# An antibody Fv against a molybdopterin synthase sulfur carrier subunit

We began with an antibody Fv set against the molybdopterin synthase sulfur carrier subunit of an unclassified Acidobacteriota bacterium.

Target sequence: MTVSVLLFARYREAAGTPSVEVEVPANATLADVWDRVRARIPSLRREERPMFSCDRAYARGDRALTGHEEIAVFPPVSGG

Starting design: VH: QVQLQESGAEVMKPGASVKISCKATGYIDLEYDIEWMKQRPGGGLEYIGEIYMTDGEAYYNEKFKGKATFTADTSSNTAYMQLSSLTSEDSAVYYCAREELTSEYWGQGTTLTVSS VL: DIELTQSPATLSVTPGDSVSLSCRASQSIVHDLHWYQQKSHEPPRLLIKYPGARLSGIPSRFSGSGSGTDFTLSINSVETEDFGMYFCGQGFIYNHTFGGGTKLEIK

Folding the sequences together gives this model.
Amino acid sequence: MTVSVLLFARYREAAGTPSVEVEVPANATLADVWDRVRARIPSLRREERPMFSCDRAYARGDRALTGHEEIAVFPPVSGG
Amino acid sequence: QVQLQESGAEVMKPGASVKISCKATGYIDLEYDIEWMKQRPGGGLEYIGEIYMTDGEAYYNEKFKGKATFTADTSSNTAYMQLSSLTSEDSAVYYCAREELTSEYWGQGTTLTVSS
Amino acid sequence: DIELTQSPATLSVTPGDSVSLSCRASQSIVHDLHWYQQKSHEPPRLLIKYPGARLSGIPSRFSGSGSGTDFTLSINSVETEDFGMYFCGQGFIYNHTFGGGTKLEIK
């Protein structure tokens, strides 16, 4: 399934785009989505694991997806 | 199902170099990485680094820069790790691994013995 | 680097006992803590990718909990096949690290 991922803060700057589409298998989690984003966008490969938002609510990386969710990723809140 | 097959055990002299292979078979996603780990006798695991199979970009633990070099052959889905200037401290089991959806796959391990 | 400290180093138990293994991170890794099992002469096997997220095929007697810096792997009613080494690992930053391990052995 194809999911769209909104990129915020330094992720958006490092990627040079506000969003990216990635292909993930059925029953993929948010963490799987992030792994595909890093594989596609080398400038994100050394970034910390993000905070996730799913349908405008904070979500854990182990949340399974149906492919209809609005997904956003944010850098962790702590100072970098 | 994904399987990782490593090359066989090696016995090497100090100062030599060795190249360990990790061949991936089964379902292969377009965008993935292969991670490499070292395990000395006594059980501790160390992350050496990773290589992305799609573009050959390698990322190393600073401790292993200059010791390990990763390469990839995307046509054969095979990753390689070369260890240079071998010492007895390099004697260990070396694993390759790949995370996949609901599992993580590890090679069977390659035992390296460096003896004078 | 993020250091992971596992305790205890060894647990000696009888099958049927319930146990808890501790992993402490030197800084917050939010939820990005993994648990592995390793039996003699085998590669590590991933049990839990995030606290509370068992991988497919892992028995329900295994459960993970914790967040931030303090994490626990619980095994309810240990079975004979459960004896071996247990490692925690973190993937929060690209330079992944592992704990020193806890050996689960028969009493």

Residues are numbered sequentially along each chain, without an antibody scheme. Every structure and verdict here came from computation, and no affinity was measured.

The Fv sat on a highly charged surface. Its heavy chain faced a helical stretch of the target, with heavy-chain Asp29 and Asp55 forming salt bridges to the target's Arg36 and Arg45. Its light chain covered two target loops, one around Arg49 and another running from Arg60 to Asp62.

## The CDR-L2 edge and the heavy-chain loops

The first trial was light-chain P51Q, and modeling suggested that the binder retained its affinity. The backbone of this CDR-L2 proline had hydrogen-bonded to the target's Arg60, whereas glutamine only grazed that arginine. The bond was apparently dispensable, and the starting design remained the current lead.

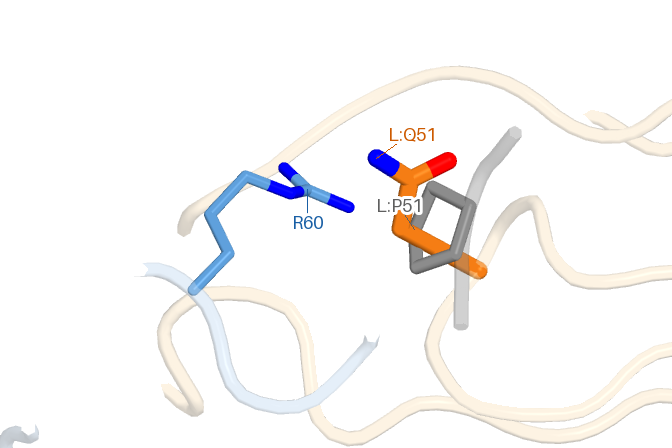
Light-chain P51Q beside the target's Arg60, with the old side chain gray, the new one orange and target residues blue. Each close-up shows one of several predicted models, with close polar atoms joined by dashes; the text counts only contacts that most of the models share.

With heavy-chain T54W in place, predicted binding fell sharply. The threonine, in CDR-H2, had only brushed the target's Ala39 and Arg45, and with tryptophan the complex could not be modeled reliably. Perhaps there was no room for so large a ring, though we had no contacts to confirm it.

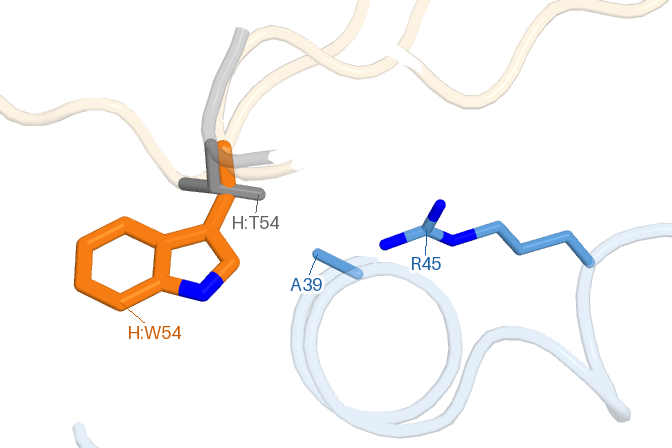
Heavy-chain T54W, laid onto the earlier design's pose, near the target's Ala39 and Arg45.

The computed effect of heavy-chain L101G on affinity was strongly beneficial. Leucine, in CDR-H3, had rested against the target's Pro25. Glycine instead used its backbone to hydrogen-bond to Asp32 and Asp35 on the target's helix. Nearby, heavy-chain Glu99 gained a salt bridge to the target's Arg49, and heavy-chain Thr102 reached its Asp62. Removing the side chain probably let the loop settle closer, and this design became the current lead.

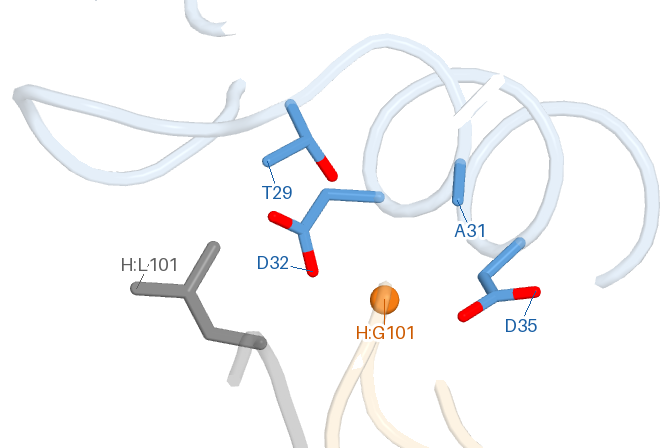
Heavy-chain L101G, with the old binder laid onto the new pose, by the target's Thr29, Ala31, Asp32 and Asp35.

The expected effect of heavy-chain G101H was weaker binding. Histidine kept the backbone bond to the target's Asp32 and added a side-chain bond there, but the link to Asp35 disappeared. Heavy-chain Thr102 also left the target's Asp62, and light-chain Gly91 lost its backbone bond to the target's Arg49. The side chain seemed to cost more in fit than it repaid, so we kept glycine.

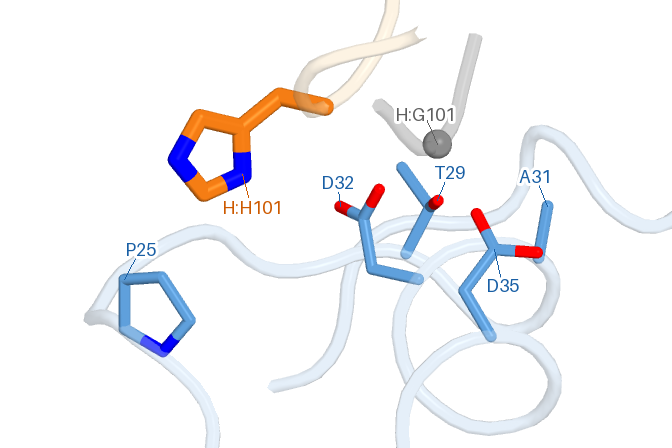
Heavy-chain G101H among the target's Pro25, Thr29, Ala31, Asp32 and Asp35.

The heavy-chain D55G variant was predicted to bind far less strongly than the current lead. The aspartate's salt bridge to the target's Arg45 vanished, and glycine made no lasting contact. Heavy-chain Glu31 lost the target's Arg40 as well. Although heavy-chain Asp33 and Glu50 found new arginine partners, they did not compensate, suggesting that this particular acid helped anchor CDR-H2.

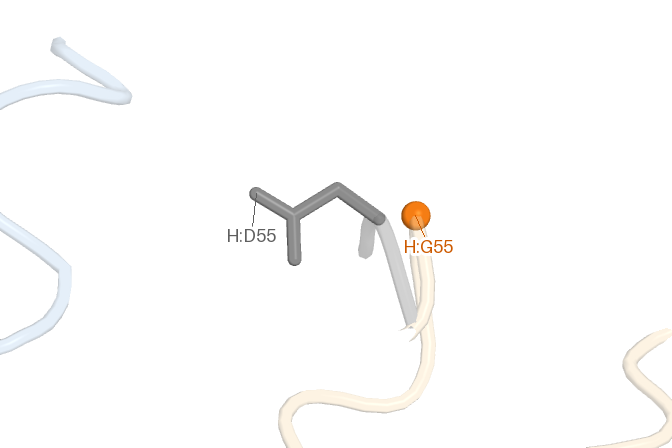
Heavy-chain D55G, with the old binder laid onto the new pose and no target residue near enough to draw.

## The light-chain contact loops and CDR-H2

Modeling suggested that, upon light-chain D32Y, the binder gained affinity. This CDR-L1 aspartate had formed a salt bridge with the target's Arg49. Tyrosine lay against that arginine and hydrogen-bonded to the backbone of the target's Pro50. Across the interface, heavy-chain Glu57 gained salt bridges to the target's Arg45 and Arg46, while heavy-chain Thr54 and Tyr59 let go of Arg45.

Why might giving up a salt bridge help? Heavy-chain Glu99 already offered Arg49 a countercharge, so a ring that covered the arginine may have been more useful than another acid. This design became the current lead.

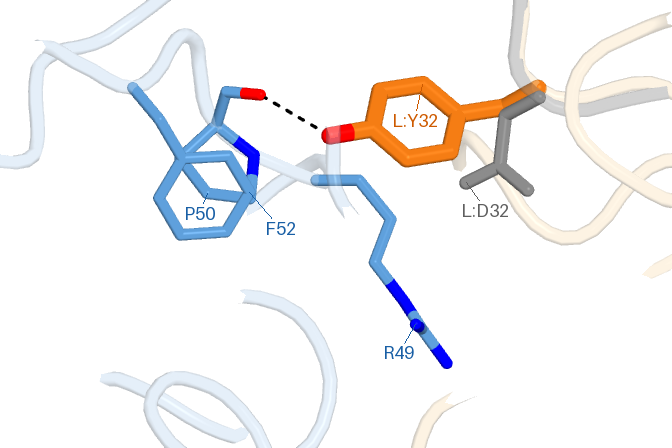
Light-chain D32Y with the target's Arg49, Pro50 and Phe52.

With light-chain A53S in place, modeled binding fell. Serine preserved this CDR-L2 alanine's contact with the target's Asp62 and even added a hydrogen bond to it. However, light-chain Gly91 lost its bond to the target's Arg49, and heavy-chain Tyr32 left the target's Asp35. The local contacts did not explain the decline, though those distant losses might have contributed.

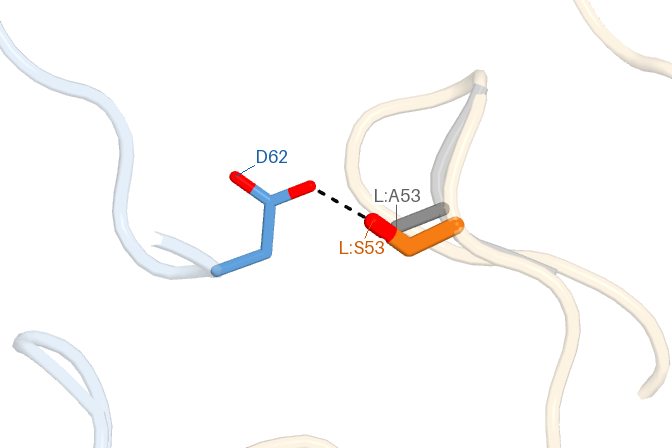
Light-chain A53S beside the target's Asp62.

No effect on affinity was expected from heavy-chain Y59F. The CDR-H2 tyrosine had leaned on the target's Arg46, and phenylalanine touched both Arg45 and Arg46. Heavy-chain Glu57 lost its bridge to Arg46, and heavy-chain Tyr32 its contact with the target's Asp35. The hydroxyl looked unnecessary, but removing it brought no gain, so tyrosine stayed.

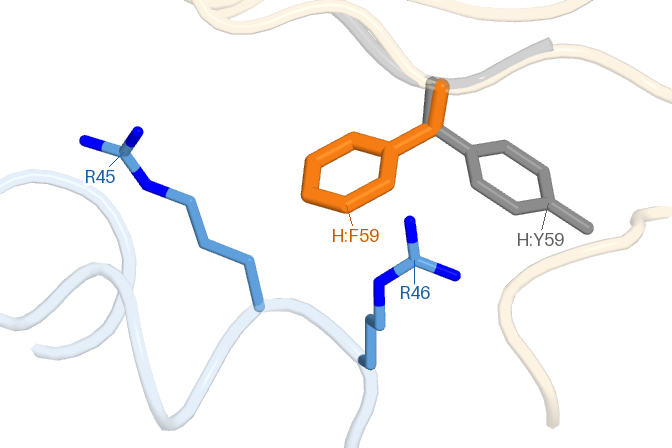
Heavy-chain Y59F against the target's Arg45 and Arg46.

The predicted effect of heavy-chain Y52W was stronger binding. Tyrosine, also in CDR-H2, had hydrogen-bonded to the target's Arg38 while resting on Ala39 and Arg45. Tryptophan gave up that bond and spread across all of these residues. Its broader ring plausibly suited a patch made of alanine and long arginine side chains. Despite the loss of heavy-chain Tyr32's contact with the target's Asp35, this became the current lead.

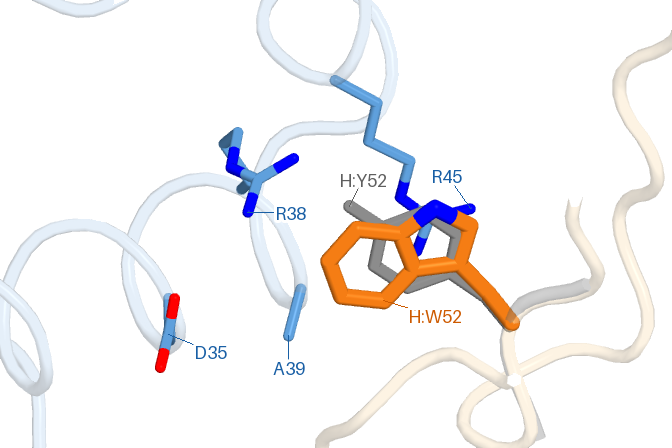
Heavy-chain Y52W with the target's Asp35, Arg38, Ala39 and Arg45.

## CDR-L3 and CDR-L2 along the target's loops

The light-chain Y94S variant was predicted to bind about as strongly as the current lead. The CDR-L3 tyrosine had hydrogen-bonded to the target's Arg38 and lain against Arg46. Serine still touched Arg46 and bonded to the backbone of Arg45 instead. A small polar residue seemed to serve equally well, and the current lead stood.

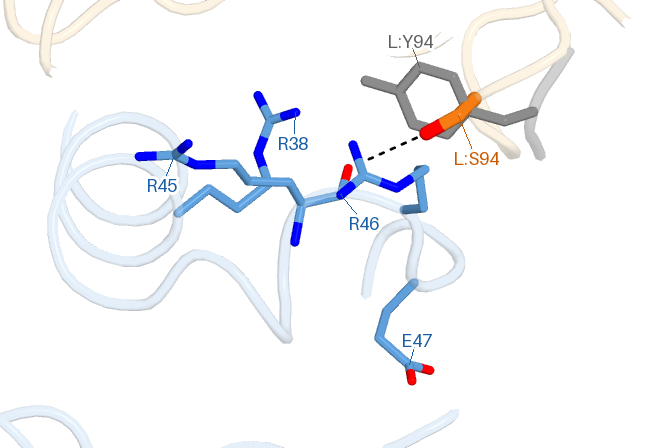
Light-chain Y94S near the target's Arg38, Arg45, Arg46 and Glu47.

Modeling suggested that light-chain Y50E cost the binder affinity. This CDR-L2 tyrosine had covered the target's Gly61 and Asp62 while its backbone hydrogen-bonded to Arg60. Glutamate replaced all that with a salt bridge to Arg60. The charge pair was apparently a poor substitute for a ring lying along the loop.

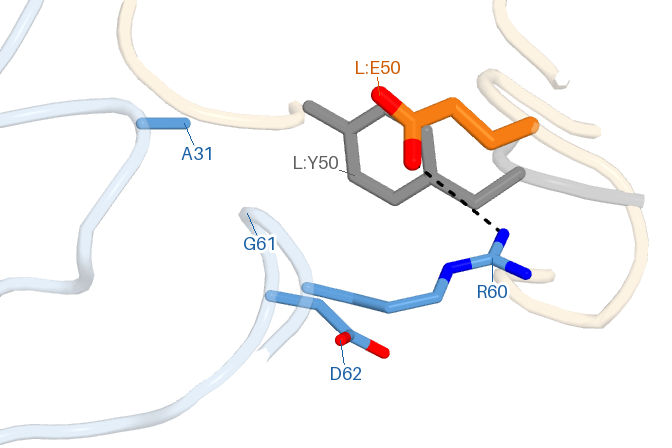
Light-chain Y50E with the target's Ala31, Arg60, Gly61 and Asp62.

With light-chain Y94R in place, computed binding stayed level. Arginine rested against the target's Arg45, giving up the tyrosine's contacts with Arg38 and Arg46. Heavy-chain Tyr59 also left Arg46, and light-chain Gly91 lost its bond to the target's Arg49. That last bond could therefore go without a clear penalty. We kept tyrosine.

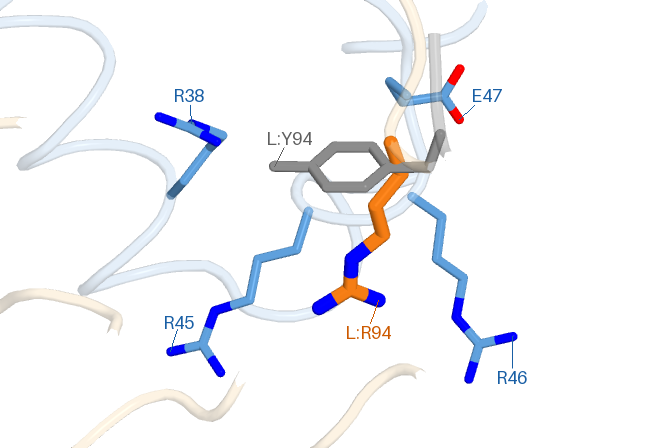
Light-chain Y94R near the target's Arg38, Arg45, Arg46 and Glu47.

For light-chain Y94K, no effect on affinity was expected either. Lysine put a positive charge close to the target's Arg38, where tyrosine had made a hydrogen bond. Meanwhile, heavy-chain Thr54 and the backbone of heavy-chain Ala58 gained bonds to the target's Arg45 and Arg46, respectively. These may have offset any repulsion, and the current lead was unchanged.

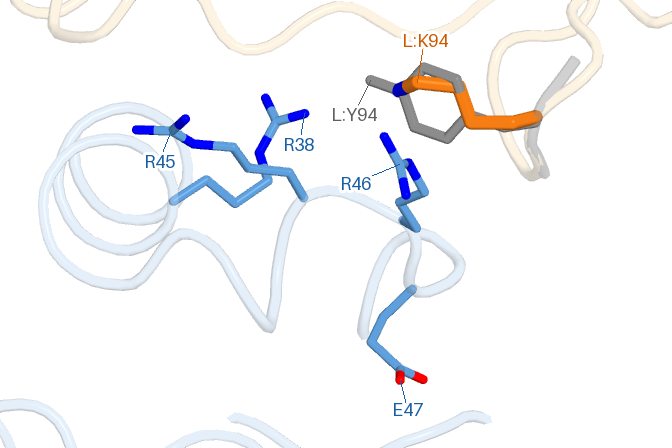
Light-chain Y94K near the target's Arg38, Arg45, Arg46 and Glu47.

The predicted effect of light-chain I93P was much weaker binding. Isoleucine had sat against the target's Glu48, while proline only skimmed Glu48 and Arg49. More tellingly, neighboring light-chain Gly91 and Phe92 both lost their backbone bonds to Arg49. Proline restricts backbone geometry, and it probably bent CDR-L3 out of the shape needed to pair with this loop.

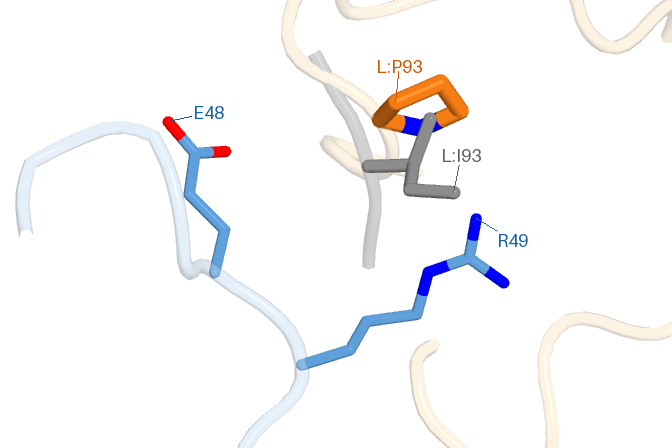
Light-chain I93P beside the target's Glu48 and Arg49.

The light-chain Y94F variant was modeled as binding about as strongly as the current lead. Phenylalanine kept the contact with the target's Arg46 but had no hydroxyl to offer Arg38, and light-chain Pro51 regained its backbone bond to the target's Arg60. Like the other swaps at position 94, this suggested that the bond to Arg38 mattered little, and we did not carry it forward.

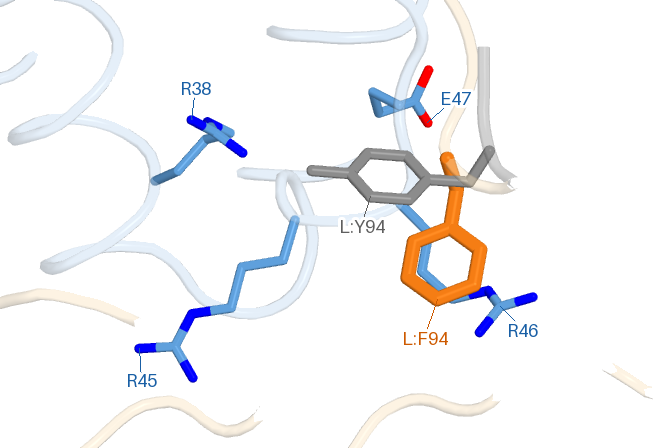
Light-chain Y94F near the target's Arg38, Arg45, Arg46 and Glu47.

## CDR-H3 and the neighboring CDR-L2

Modeling suggested that, upon heavy-chain G101Q, the binder lost a great deal of affinity. Glutamine touched the target's Asp32 and kept the backbone bond to it, but lost the one to Asp35. Heavy-chain Thr102 left the target's Asp62, and the backbone bond to the target's Arg60 passed from light-chain Tyr50 to Pro51. As with histidine, a side chain here seemed to keep CDR-H3 from seating.

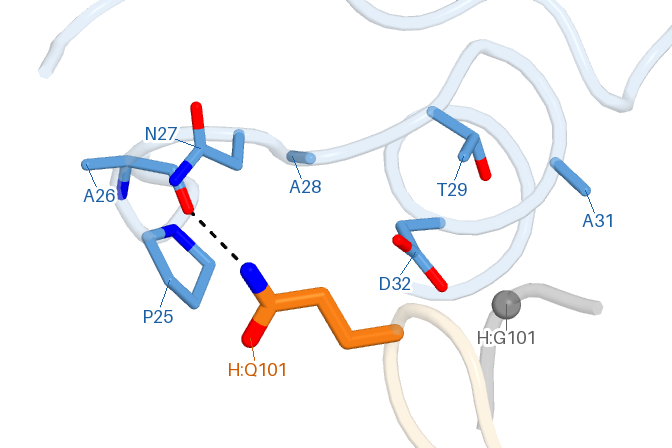
Heavy-chain G101Q by the target's Pro25, Thr29, Ala31 and Asp32.

With heavy-chain G101R in place, predicted binding fell steeply. Arginine might seem a natural partner for the target's aspartates, yet it formed no salt bridge. It lay against the target's Pro25 and Asp32 and bonded to the backbone of Ala26. Its own backbone held Asp32 but lost Asp35, and the pose shifted, with heavy-chain Thr102, light-chain Tyr50 and light-chain Gly91 all losing contacts. Lack of space was again the likely cause.

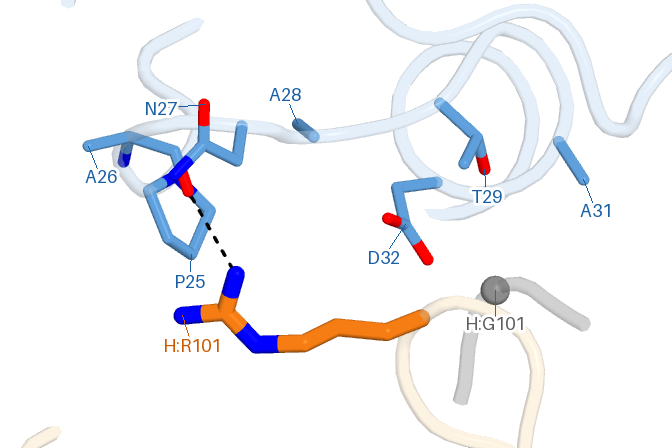
Heavy-chain G101R by the target's Pro25, Ala26, Thr29 and Asp32.

The computed effect of light-chain Y50T on affinity was severely detrimental. Where tyrosine had lain along the target's loop from Arg60 to Asp62, the threonine variant yielded no trustworthy arrangement of the complex, so there were no new contacts to read. Together with the glutamate result, this pointed to a need for the ring's broad surface.

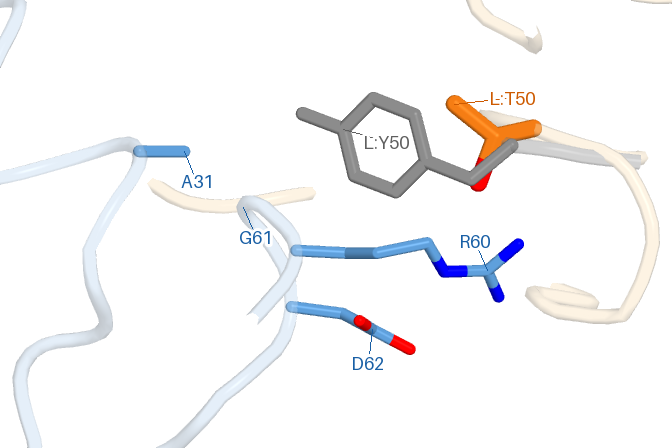
Light-chain Y50T, laid onto the earlier design's pose, with the target's Ala31, Arg60, Gly61 and Asp62.

## The whole interface

The best design overall combined heavy-chain L101G+Y52W with light-chain D32Y. It was predicted to bind far better than the starting design, and its interface was modeled with confidence.

Final design: VH: QVQLQESGAEVMKPGASVKISCKATGYIDLEYDIEWMKQRPGGGLEYIGEIWMTDGEAYYNEKFKGKATFTADTSSNTAYMQLSSLTSEDSAVYYCAREEGTSEYWGQGTTLTVSS VL: DIELTQSPATLSVTPGDSVSLSCRASQSIVHYLHWYQQKSHEPPRLLIKYPGARLSGIPSRFSGSGSGTDFTLSINSVETEDFGMYFCGQGFIYNHTFGGGTKLEIK

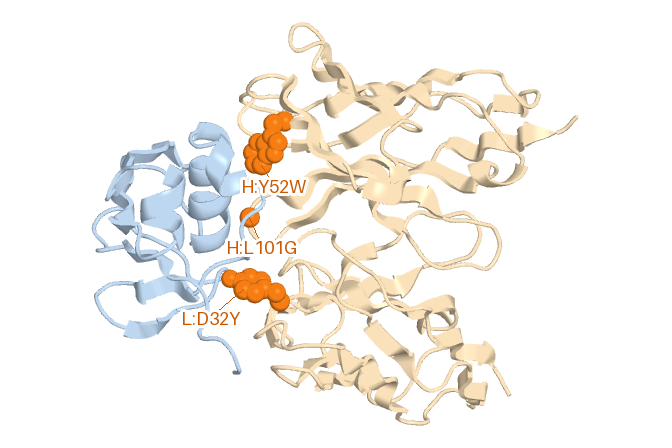
The final complex, with the target pale blue, the binder pale orange and side chains that differ from the start as orange spheres.

So what did this target want? The predictions favored glycine at heavy-chain position 101, with its backbone against the target's Asp32 and Asp35. Leucine, histidine, glutamine and arginine all fared worse there.

They also favored aromatic rings in particular places: heavy-chain Trp52 across the target's Arg38, Ala39 and Arg45, light-chain Tyr32 against its Arg49, and light-chain Tyr50 along its Gly61 and Asp62. An acid was preferred over glycine at heavy-chain position 55, facing the target's Arg45. Yet at light-chain positions 32 and 50, tyrosine outdid an acid even though the acid made a salt bridge.

Light-chain position 94 tolerated small, aromatic and basic residues, and the single swaps tried at light-chain 51 and heavy-chain 59 made little difference. The predictions argued against tryptophan at heavy-chain 54, serine at light-chain 53, threonine at light-chain 50, and proline at light-chain 93, where CDR-L3 seemed to need its backbone pairing with the target's Arg49 loop.